# Tuning a nanobody against a bacterial ribosomal subunit interface protein

The target is a bacterial ribosomal subunit interface protein.

Target sequence: MHIEVSTDNTIQGAEDVRRTVTEVLESKLAPLASRITRIEAHISDENADKGGAADKRCVLEARVRGREPVVVRHNDETVRSAIIEAGNKLRAALDREIGKLDDRN

Starting nanobody, numbered sequentially along the chain: ELQLVESGGGLVQAGGSLTVSCAASGDISGISIMGWSRQAPGKERELVAEIFWLGSTEYADTVKGRFTISRDNAKNTLYLQMNSLKPEDTAMYYCAARQLNGGNQQKKHWGQGTQVTVSG

The two are predicted to dock like this:
């Protein structure tokens, strides 16, 4: 499972963000790792264009073997919370999509 | 330097359809997430649609089922097909693109906008 992480240039601590994303995704997606070829992750501060309290956004897009990609996103007050909750959303979406494949037989 | 130029805006009757385009030129390497936002008079700019690295799409609830975002990588052009247009869709429509800067950070670029006006 290959994980690519990028941030907007307004996000501080890009290396720490990359490490956090990688750790969260490897932990949460370990049971599904053989079904996932690639994950693209992007962290941004949406508040740069408007006001708001929950403006850190994490987008995760996963390429699943033999299927259309799955995308999730989550906004939160902190970068860490956005990553964790997006990771939870991604795991849930992948469980549904991959579970459909296994149950069809 | 990456340049984004929108086109295809205009006046259209309610219930009608319109496609706006965004041509990317200049340094187009490393373009990743692209999208459309809109701003009506007296309102904040709002996200309308996005298309991600692997082709997944997301839409604002107010346009779901009516608008379709797509990308032609051979022409470096992003499209927004707008169907069943309503007067509340009247806005300046802006193209946005994120581009990797040679590291793992991205810079967001905006076009100048194209006006869509829905009458009736």
């Amino acid at each position: 499972m290959h994980i690519e992480v990028s941030t907007d240039n307004t996000i501080q601590g890009a290396e720490d963000v990359r490490r956090t994303v990688t750790e969260v995704l490897e932990s949460k997606l370990a049971p599904l790792a053989s079904r996932i070829t690639r994950i693209e992750a992007h962290i941004s501060d949406e508040n740069a264009d408007k006001g708001g309290a929950a403006d850190k956004r994490c987008v995760l897009e996963a390429r699943v073997r033999g299927r259309e990609p799955v995308v999730v996103r989550h906004n939160d007050e902190t970068v860490r919370s956005a990553i964790i909750e997006a990771g939870n959303k991604l795991r849930a979406a992948l469980d549904r999509e991959i579970g459909k494949l296994d149950d069809r037989n | 330097e990456l340049q984004l130029v929108e086109s295809g805006g205009g006046l259209v009757q309610a219930g009608g359809s319109l496609t706006v385009s965004c041509a990317a030129s200049g340094d187009i390497s490393g373009i990743s997430i692209m999208g459309w936002s809109r701003q009506a008079p007296g309102k904040e700019r709002e996200l309308v649609a996005e298309i991600f690295w692997l082709g997944s799409t997301e839409y604002a609830d107010t346009v779901k089922g009516r608008f379709t975002i797509s990308r032609d990588n051979a022409k470096n052009t992003l499209y927004l097909q707008m169907n069943s247009l309503k007067p509340e869709d009247t806005a300046m429509y802006y193209c946005a693109a994120r581009q990797l800067n040679g590291g793992n950070q991205q810079k967001k670029h905006w076009g100048q906008g194209t006006q869509v006006t829905v009458s009736g």

All structures and effects on binding described here are computed predictions, not measurements.

## 1. L54E

Leu54, in the nanobody's CDR2, rests against the target's Glu61, Arg63 and Pro69, and its backbone hydrogen-bonds to Glu61. With glutamate here, the variant ranks far worse than the starting design, which remains the running best.

No reliable binding pose emerges. A likely reason is that the mutation replaces nonpolar packing with a negative charge beside the target's Glu61.

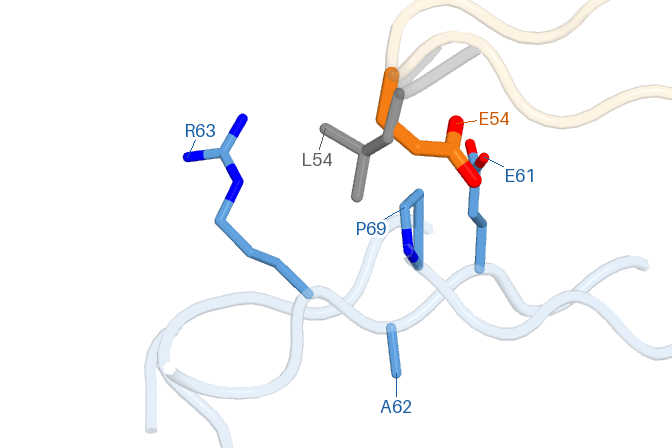
L54E is overlaid on the earlier pose near target Glu61, Ala62, Arg63 and Pro69, with the old side chain gray, the new one orange and target residues blue. These views use one predicted model apiece and draw its polar contacts as dashes; the text goes by what most predictions agree on, which may be fewer bonds.

## 2. E50Q

Glu50 of CDR2 forms salt bridges with the target's Arg57 and Arg73. Changing it to glutamine is expected to reduce affinity sharply, and the mutation is dropped.

The complex can no longer be modelled with confidence. Glutamine is about the size of glutamate but neutral, which suggests that the arginine pair needs a negative partner.

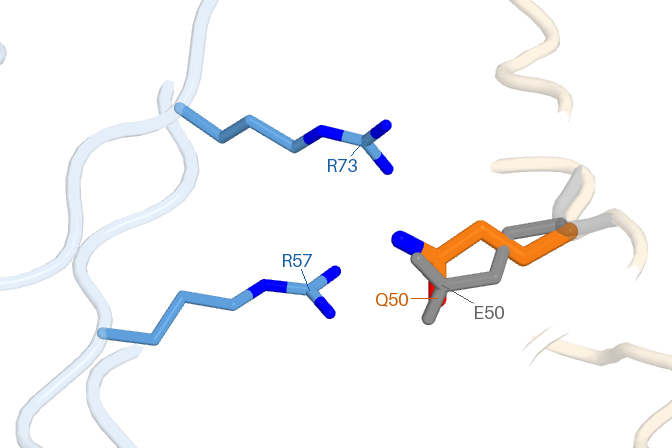
E50Q is superimposed on the earlier pose beside target Arg57 and Arg73.

## 3. G55L and S56R

In CDR2, Gly55 only grazes the target's Glu61, while Ser56 hydrogen-bonds to it through both backbone and side chain and also lies against target Val71. The double mutant ranks far below the running best.

Its placement on the target is uncertain. Two bulky side chains may crowd a closely fitting turn, though either alone could be responsible.

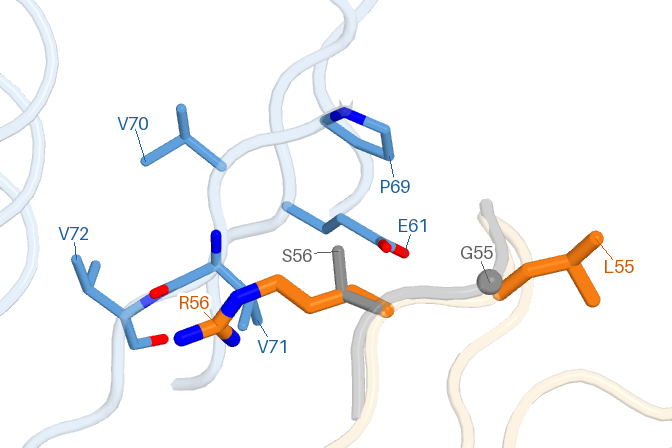
G55L and S56R are laid onto the earlier pose near target Glu61 and Pro69 through Val72.

## 4. S32V

Ser32, in CDR1, has no consistent contact with the target. Valine at this position ranks better, and the variant becomes the running best.

Val32 packs against the target's His42, so added nonpolar contact with the ring plausibly explains the gain. CDR3 adjusts too: its Arg98 and Gln106 stop packing against His42, and Gln106 loses a backbone hydrogen bond to target Asn9 while gaining contacts with Ser6 and Thr7.

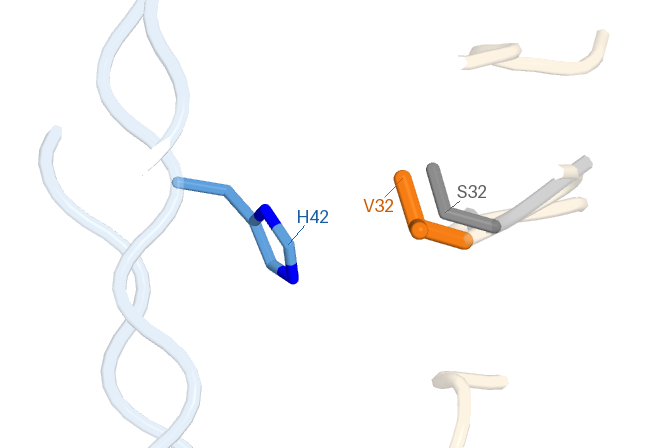
S32V is shown next to target His42.

## 5. E50Y and F52M

The nanobody's Glu50 pairs with target Arg57 and Arg73, and its Phe52 covers target Val59 and Val71. Together, these mutations are expected to reduce affinity greatly, so neither is kept.

The prediction settles on no dependable pose. Losing the charge at position 50 could be enough, as with E50Q, so little can be concluded about methionine.

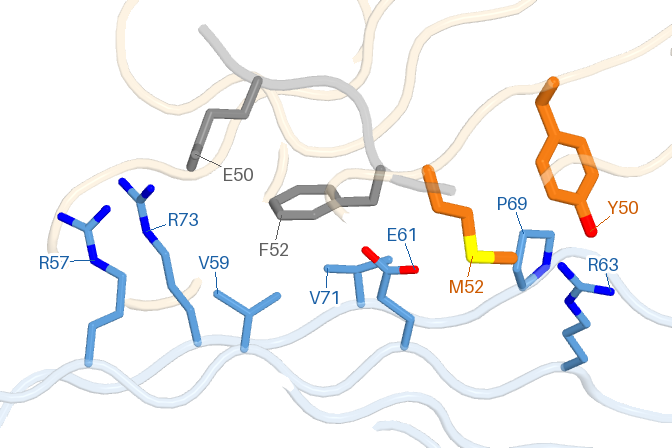
E50Y and F52M appear among target residues including Arg57, Val59, Val71 and Arg73.

## 6. S56A and T57W

Ser56 of CDR2 hydrogen-bonds to target Glu61 and packs against it and Val71, while the neighboring Thr57 hardly reaches Val71. This pair is expected to enhance affinity, and both mutations join the running best.

Ala56 gives up the side-chain hydrogen bond, keeps the backbone one and adds contact with target Pro69. The nanobody's Phe52 and Leu54 pack more widely, although its Glu58 loses a salt bridge to target Arg73. Trp57 still only skims Val71. The loop may sit more snugly, but neither mutation can be credited alone.

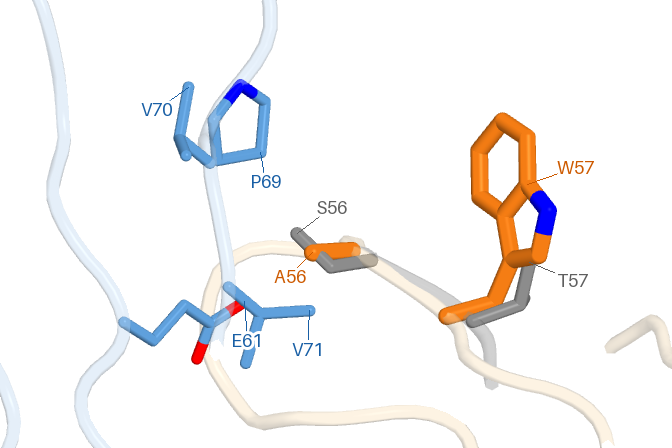
S56A and T57W are drawn with target Glu61, Pro69, Val70 and Val71.

## 7. E58W and Q105Y

Glu58 in CDR2 lies against the target's Val71 and Arg73, and Gln105 in CDR3 against its Asn9. With aromatic residues at both positions, the variant ranks far worse and is set aside.

There is no trustworthy pose to inspect. Either ring might be too bulky, and removing a negative charge near target Arg73 may also be costly.

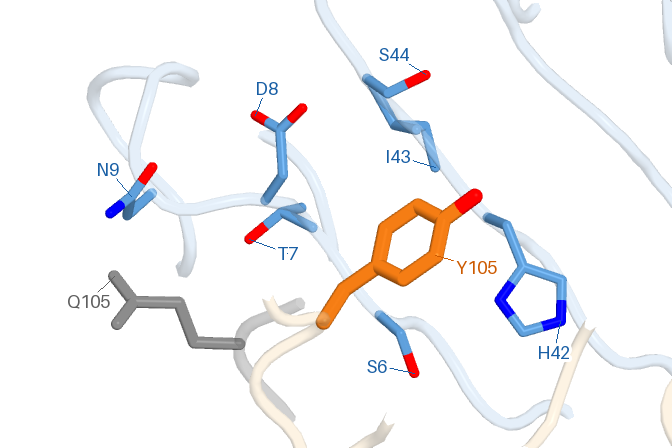
Q105Y is shown near target Ser6 through Asn9 and His42 through Ser44.

## 8. V32H and F52Y

The nanobody's Val32 touches target His42, while its Phe52 spans target Val59, Glu61, Val71 and Arg73. A large reduction in affinity is expected from this pair, leaving the running best unchanged.

His32 trades the His42 contact for a hydrogen bond to target Glu40, and Tyr52 hydrogen-bonds to target Arg57 and Arg73. The nanobody's Arg98 also ends up near the like-charged Arg57. The new bonds may not repay that repulsion and the cost of taking polar groups out of water.

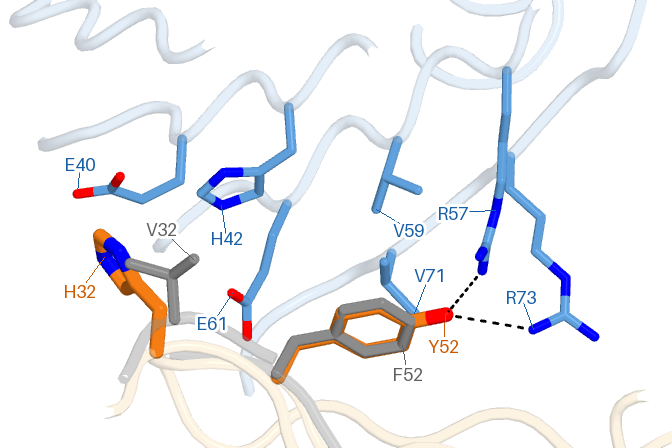
V32H and F52Y are displayed with target residues including Glu40, His42, Arg57 and Arg73.

## 9. K107I

Lys107 sits in CDR3 and makes no lasting contact with the target. The isoleucine variant ranks about level with the running best and is not adopted.

Ile107 does not engage the target either, which probably explains why swapping a charged side chain for a nonpolar one matters so little.

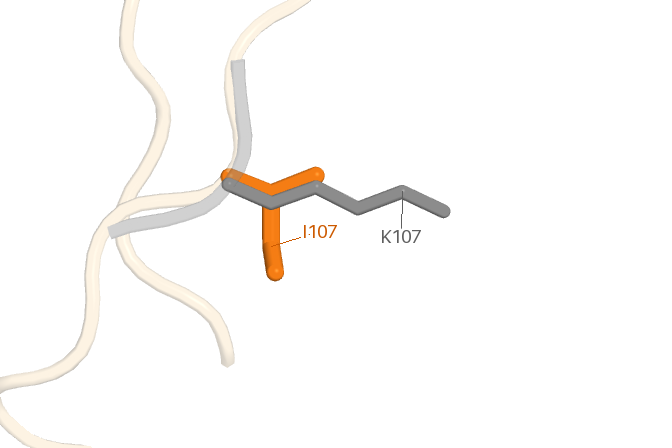
K107I is shown with no target residue near enough to draw.

## 10. A56Y and R98H

Ala56 of CDR2 nestles against target Glu61, Pro69 and Val71, and Arg98 of CDR3 forms salt bridges with target Asp8 and Glu46. Mutating both gives a design that ranks far worse, so the running best stands.

No convincing complex is predicted. Tyrosine may overfill the space that alanine occupies, while histidine, shorter than arginine and mostly neutral, is unlikely to sustain the salt bridges.

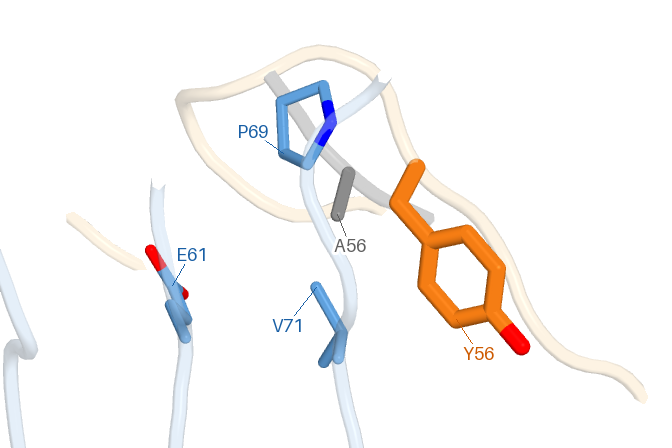
A56Y is seen beside target Glu61, Pro69 and Val71.

## 11. W53S and N101S

Trp53 in CDR2 leans on the target's Glu40 and hydrogen-bonds through its backbone to Glu61. Asn101 in CDR3 has no regular partner on the target. The variant ranks better and takes over as the running best.

Ser53 keeps the backbone bond and adds a hydrogen bond to Glu40, whose carboxylate may suit a small hydroxyl better than a large ring. Elsewhere, the nanobody's Asn104 gains a hydrogen bond to the backbone of target Val5, and its Glu44 loses a salt bridge to target Lys50. Ser101 makes no stable contact, but could contribute indirectly.

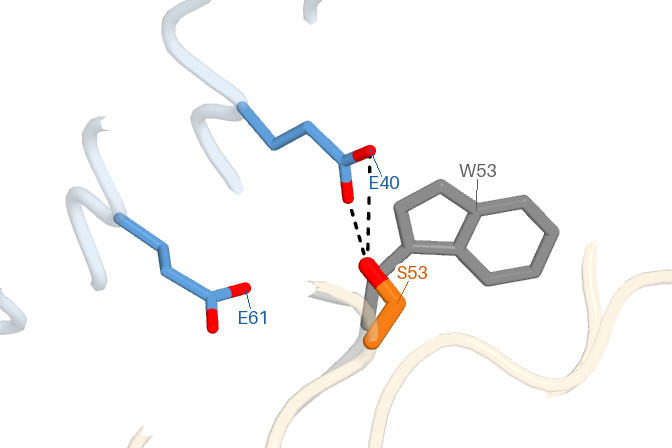
W53S is pictured with target Glu40 and Glu61.

## 12. V32T

Val32 of CDR1 packs against target His42, and threonine exchanges one of its methyl groups for a hydroxyl. The mutation is expected to reduce affinity substantially, so valine stays.

Thr32 still touches His42, but the nanobody's Asn104 and Gln106 lose hydrogen bonds to the target backbone at Val5, Ser6 and Ile43. Valine has now outranked both serine and threonine, suggesting that this position needs nonpolar character as well as shape.

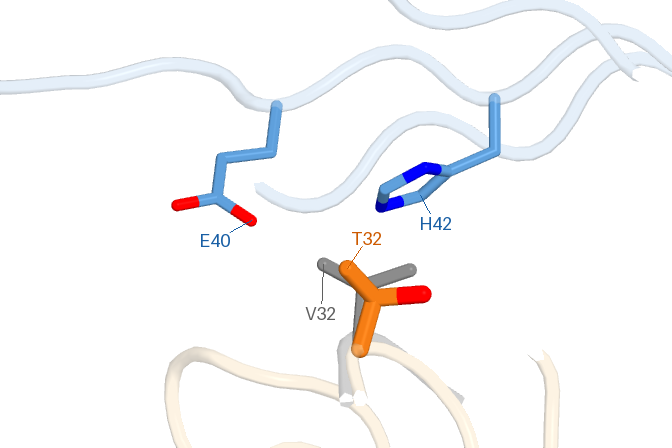
V32T is shown alongside target Glu40 and His42.

## 13. L54F and L100K

Leu54 of CDR2 now contacts target Glu40, Glu61, Arg63 and Pro69, whereas Leu100 of CDR3 just brushes target Ser6. This combination ranks far worse than the running best and is discarded.

Phe54 additionally reaches target Arg38 and Ala62, and Lys100 packs against Ser6. However, the nanobody's Phe52 loses contact with target Arg73, and CDR3 loses hydrogen bonds to the backbone of target Val5 and Ser6. One or both new side chains may gain local contacts at the expense of the overall fit.

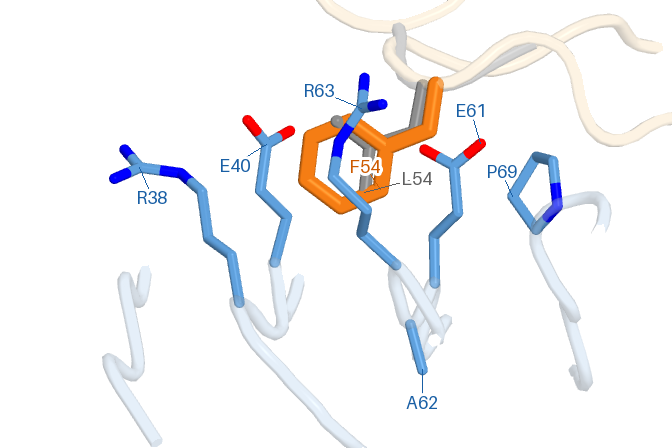
L54F is drawn among target Arg38, Glu40, Glu61, Ala62, Arg63 and Pro69.

## 14. G55R

In the running best, Gly55 of CDR2 hydrogen-bonds through its backbone to target Glu61. Arginine here is expected to reduce affinity markedly, and glycine is retained.

Arg55 touches target Glu68 instead. The nanobody's Ser53 loses its bond to target Glu40 and its backbone bond to Glu61, reaching Glu61 with its side chain instead. The turn probably depends on glycine's small size or backbone freedom, which also fits the variant containing G55L.

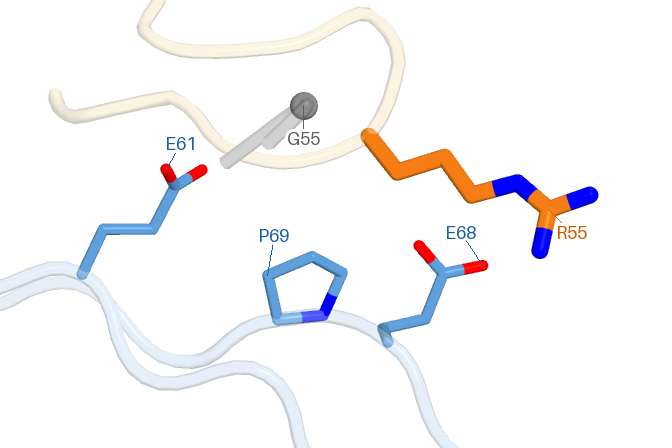
G55R appears with target Glu61, Glu68 and Pro69.

## 15. V32H and Q106S

The nanobody's Val32 rests on target His42. Gln106 of CDR3 lies along target Ser6, Thr7 and Asp8, hydrogen-bonding to Ser6, Thr7 and Ile43. The variant ranks worse and is not carried forward.

His32 maintains contact with His42. Ser106 pairs backbone to backbone with target Thr7 and Asn9 and hydrogen-bonds to Asp8, but lacks glutamine's packing and its bonds to Ser6 and Ile43. Serine seems too short to link those two strands, though histidine may share the blame.

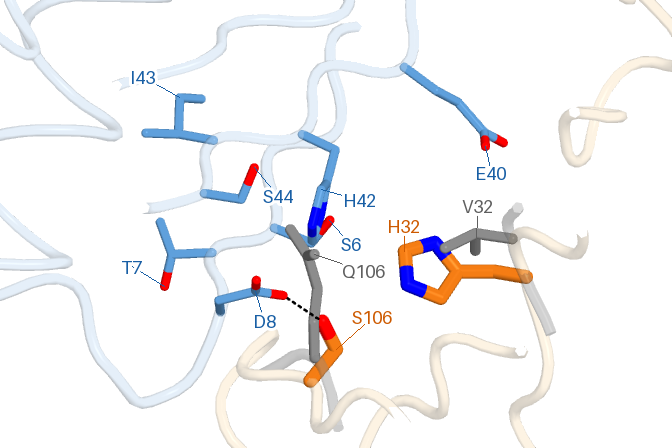
V32H and Q106S are shown with target residues including Ser6, Thr7, Asp8, His42 and Ile43.

## 16. L54V

The nanobody's Leu54, which touches target Glu40, Glu61, Arg63 and Pro69, is shortened to valine. The result ranks far worse, and leucine remains.

Val54 reaches only Glu61 and Pro69, and nanobody positions 53, 54 and 55 all lose their backbone hydrogen bonds to Glu61. Being nonpolar is apparently not enough: a shorter side chain that branches next to the backbone may unseat the whole turn.

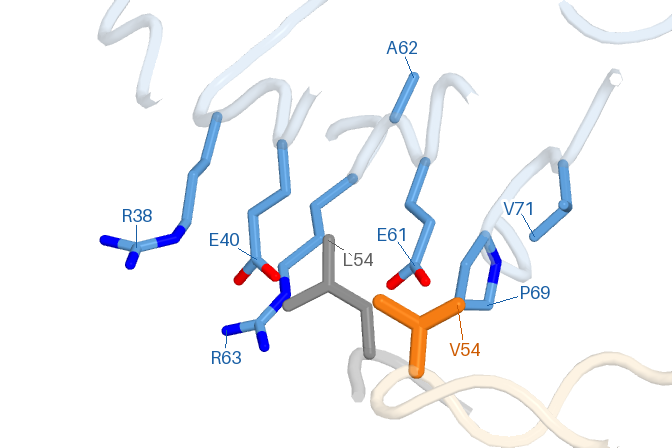
L54V is viewed among target residues including Glu40, Glu61, Arg63 and Pro69.

## 17. E50D and F52L

In CDR2, Glu50 bridges target Arg57 and Arg73, and Phe52 lies across target Val59, Glu61, Val71 and Arg73. Shrinking both is expected to reduce affinity considerably, so the running best holds.

Asp50 and Leu52 keep the same partners. The nanobody's Glu58 regains its salt bridge to Arg73, while its Gln106 stops packing against target Ser6. These modest contact changes do not explain so large a drop.

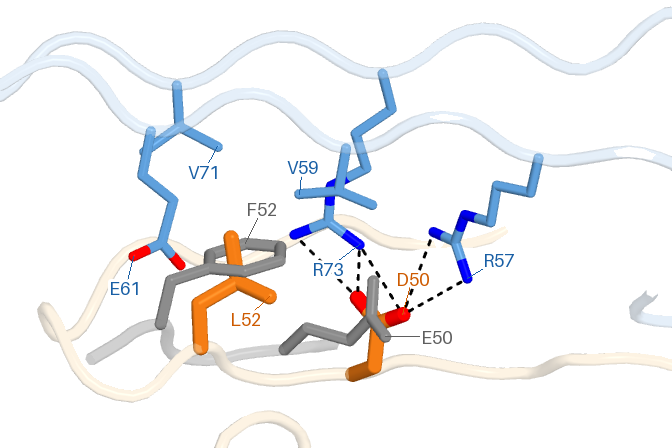
E50D and F52L are displayed beside target Arg57, Val59, Glu61, Val71 and Arg73.

## 18. I33L and G103I

Ile33 of CDR1 sits against the target's His42, and Gly103 of CDR3 makes only glancing contact with Arg18 on a target helix. Compared with the running best, the double mutant ranks far worse and is dropped.

Neither new side chain holds a contact with the target, and the nanobody's Asn104 loses its interactions with target Val5 and Ser6. Leucine's different branching may cost the His42 contact, and replacing glycine may distort CDR3. The two effects cannot be separated here.

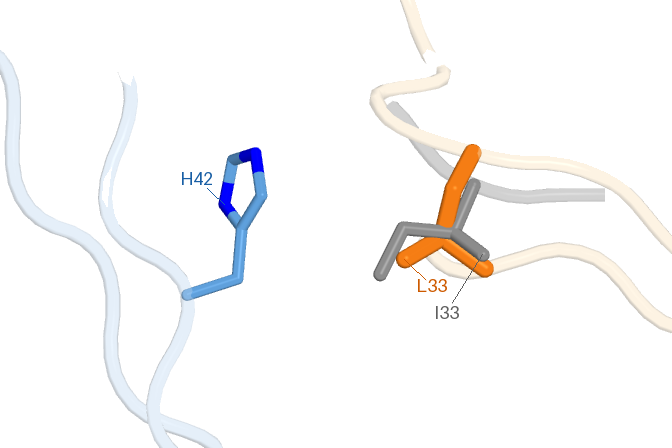
I33L is pictured with target His42.

## 19. Q105S and Q106L

In CDR3, Gln105 touches target Asn9, while Gln106 runs along target Ser6 through Asp8 and hydrogen-bonds to Ser6, Thr7 and Ile43. Replacing both is expected to reduce affinity, and neither mutation is kept.

Ser105 makes only marginal contact. Leu106 packs against target Ser6, Thr7 and His42 and preserves the backbone pairing with Thr7, but its side chain cannot hydrogen-bond. As with Q106S, losing the amide is a plausible cause, though neither variant isolates it.

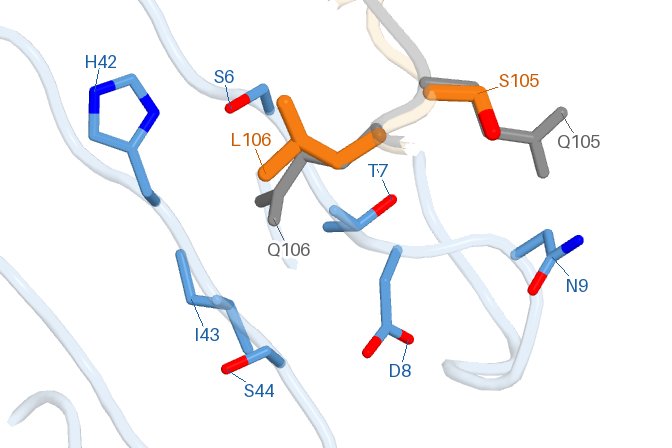
Q105S and Q106L are drawn near target Ser6 through Asn9 and His42 through Ser44.

## The final design and what the target wants

The best design overall is variant 11, which carries S32V, W53S, S56A, T57W and N101S. It ranks far better than the starting nanobody, and its interface is predicted with confidence.

Final sequence: ELQLVESGGGLVQAGGSLTVSCAASGDISGIVIMGWSRQAPGKERELVAEIFSLGAWEYADTVKGRFTISRDNAKNTLYLQMNSLKPEDTAMYYCAARQLSGGNQQKKHWGQGTQVTVSG

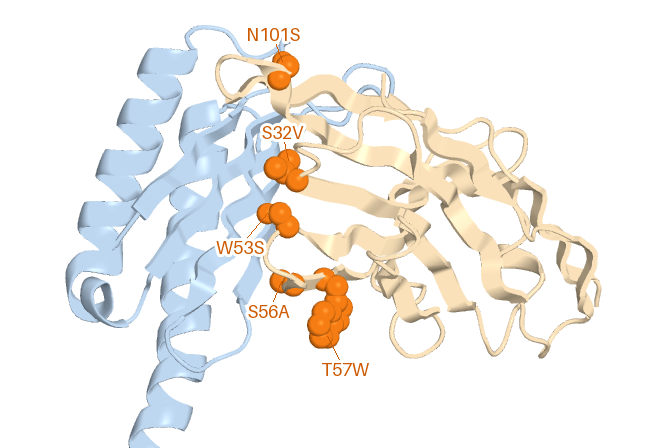
The whole final complex shows the target in pale blue and the nanobody in pale orange, with side chains that differ from the start as orange spheres.

The predictions favor a CDR2 that fits closely over the target's strands. It needs a negative charge at position 50, best supplied here by glutamate, facing target Arg57 and Arg73. Phe52 covers target Val59 and Val71, with the nanobody's Glu58 packing alongside. The turn from Ser53 through Ala56 offers its backbone to target Glu61, and does best with leucine at 54, glycine at 55 and small residues on either side.

In CDR1, the favored side chains are nonpolar and branched, with Val32 and Ile33 against target His42. In CDR3 they are polar: Arg98 pairs with target Asp8 and Glu46, Lys108 also meets Glu46, and Asn104 and Gln106 hydrogen-bond along the target strand from Val5 to Thr7. Nanobody position 107 appears tolerant, judging from one substitution.

Single mutations argue against neutralizing the nanobody's Glu50, putting an acidic or shorter residue at 54, adding bulk at 55 or placing a hydroxyl at 32. Paired mutations suggest, less firmly, avoiding large residues at 56 and replacements for Ile33, Phe52, Arg98 or Gln106. Extra contacts alone are a poor guide, since several variants gain some and still rank far worse.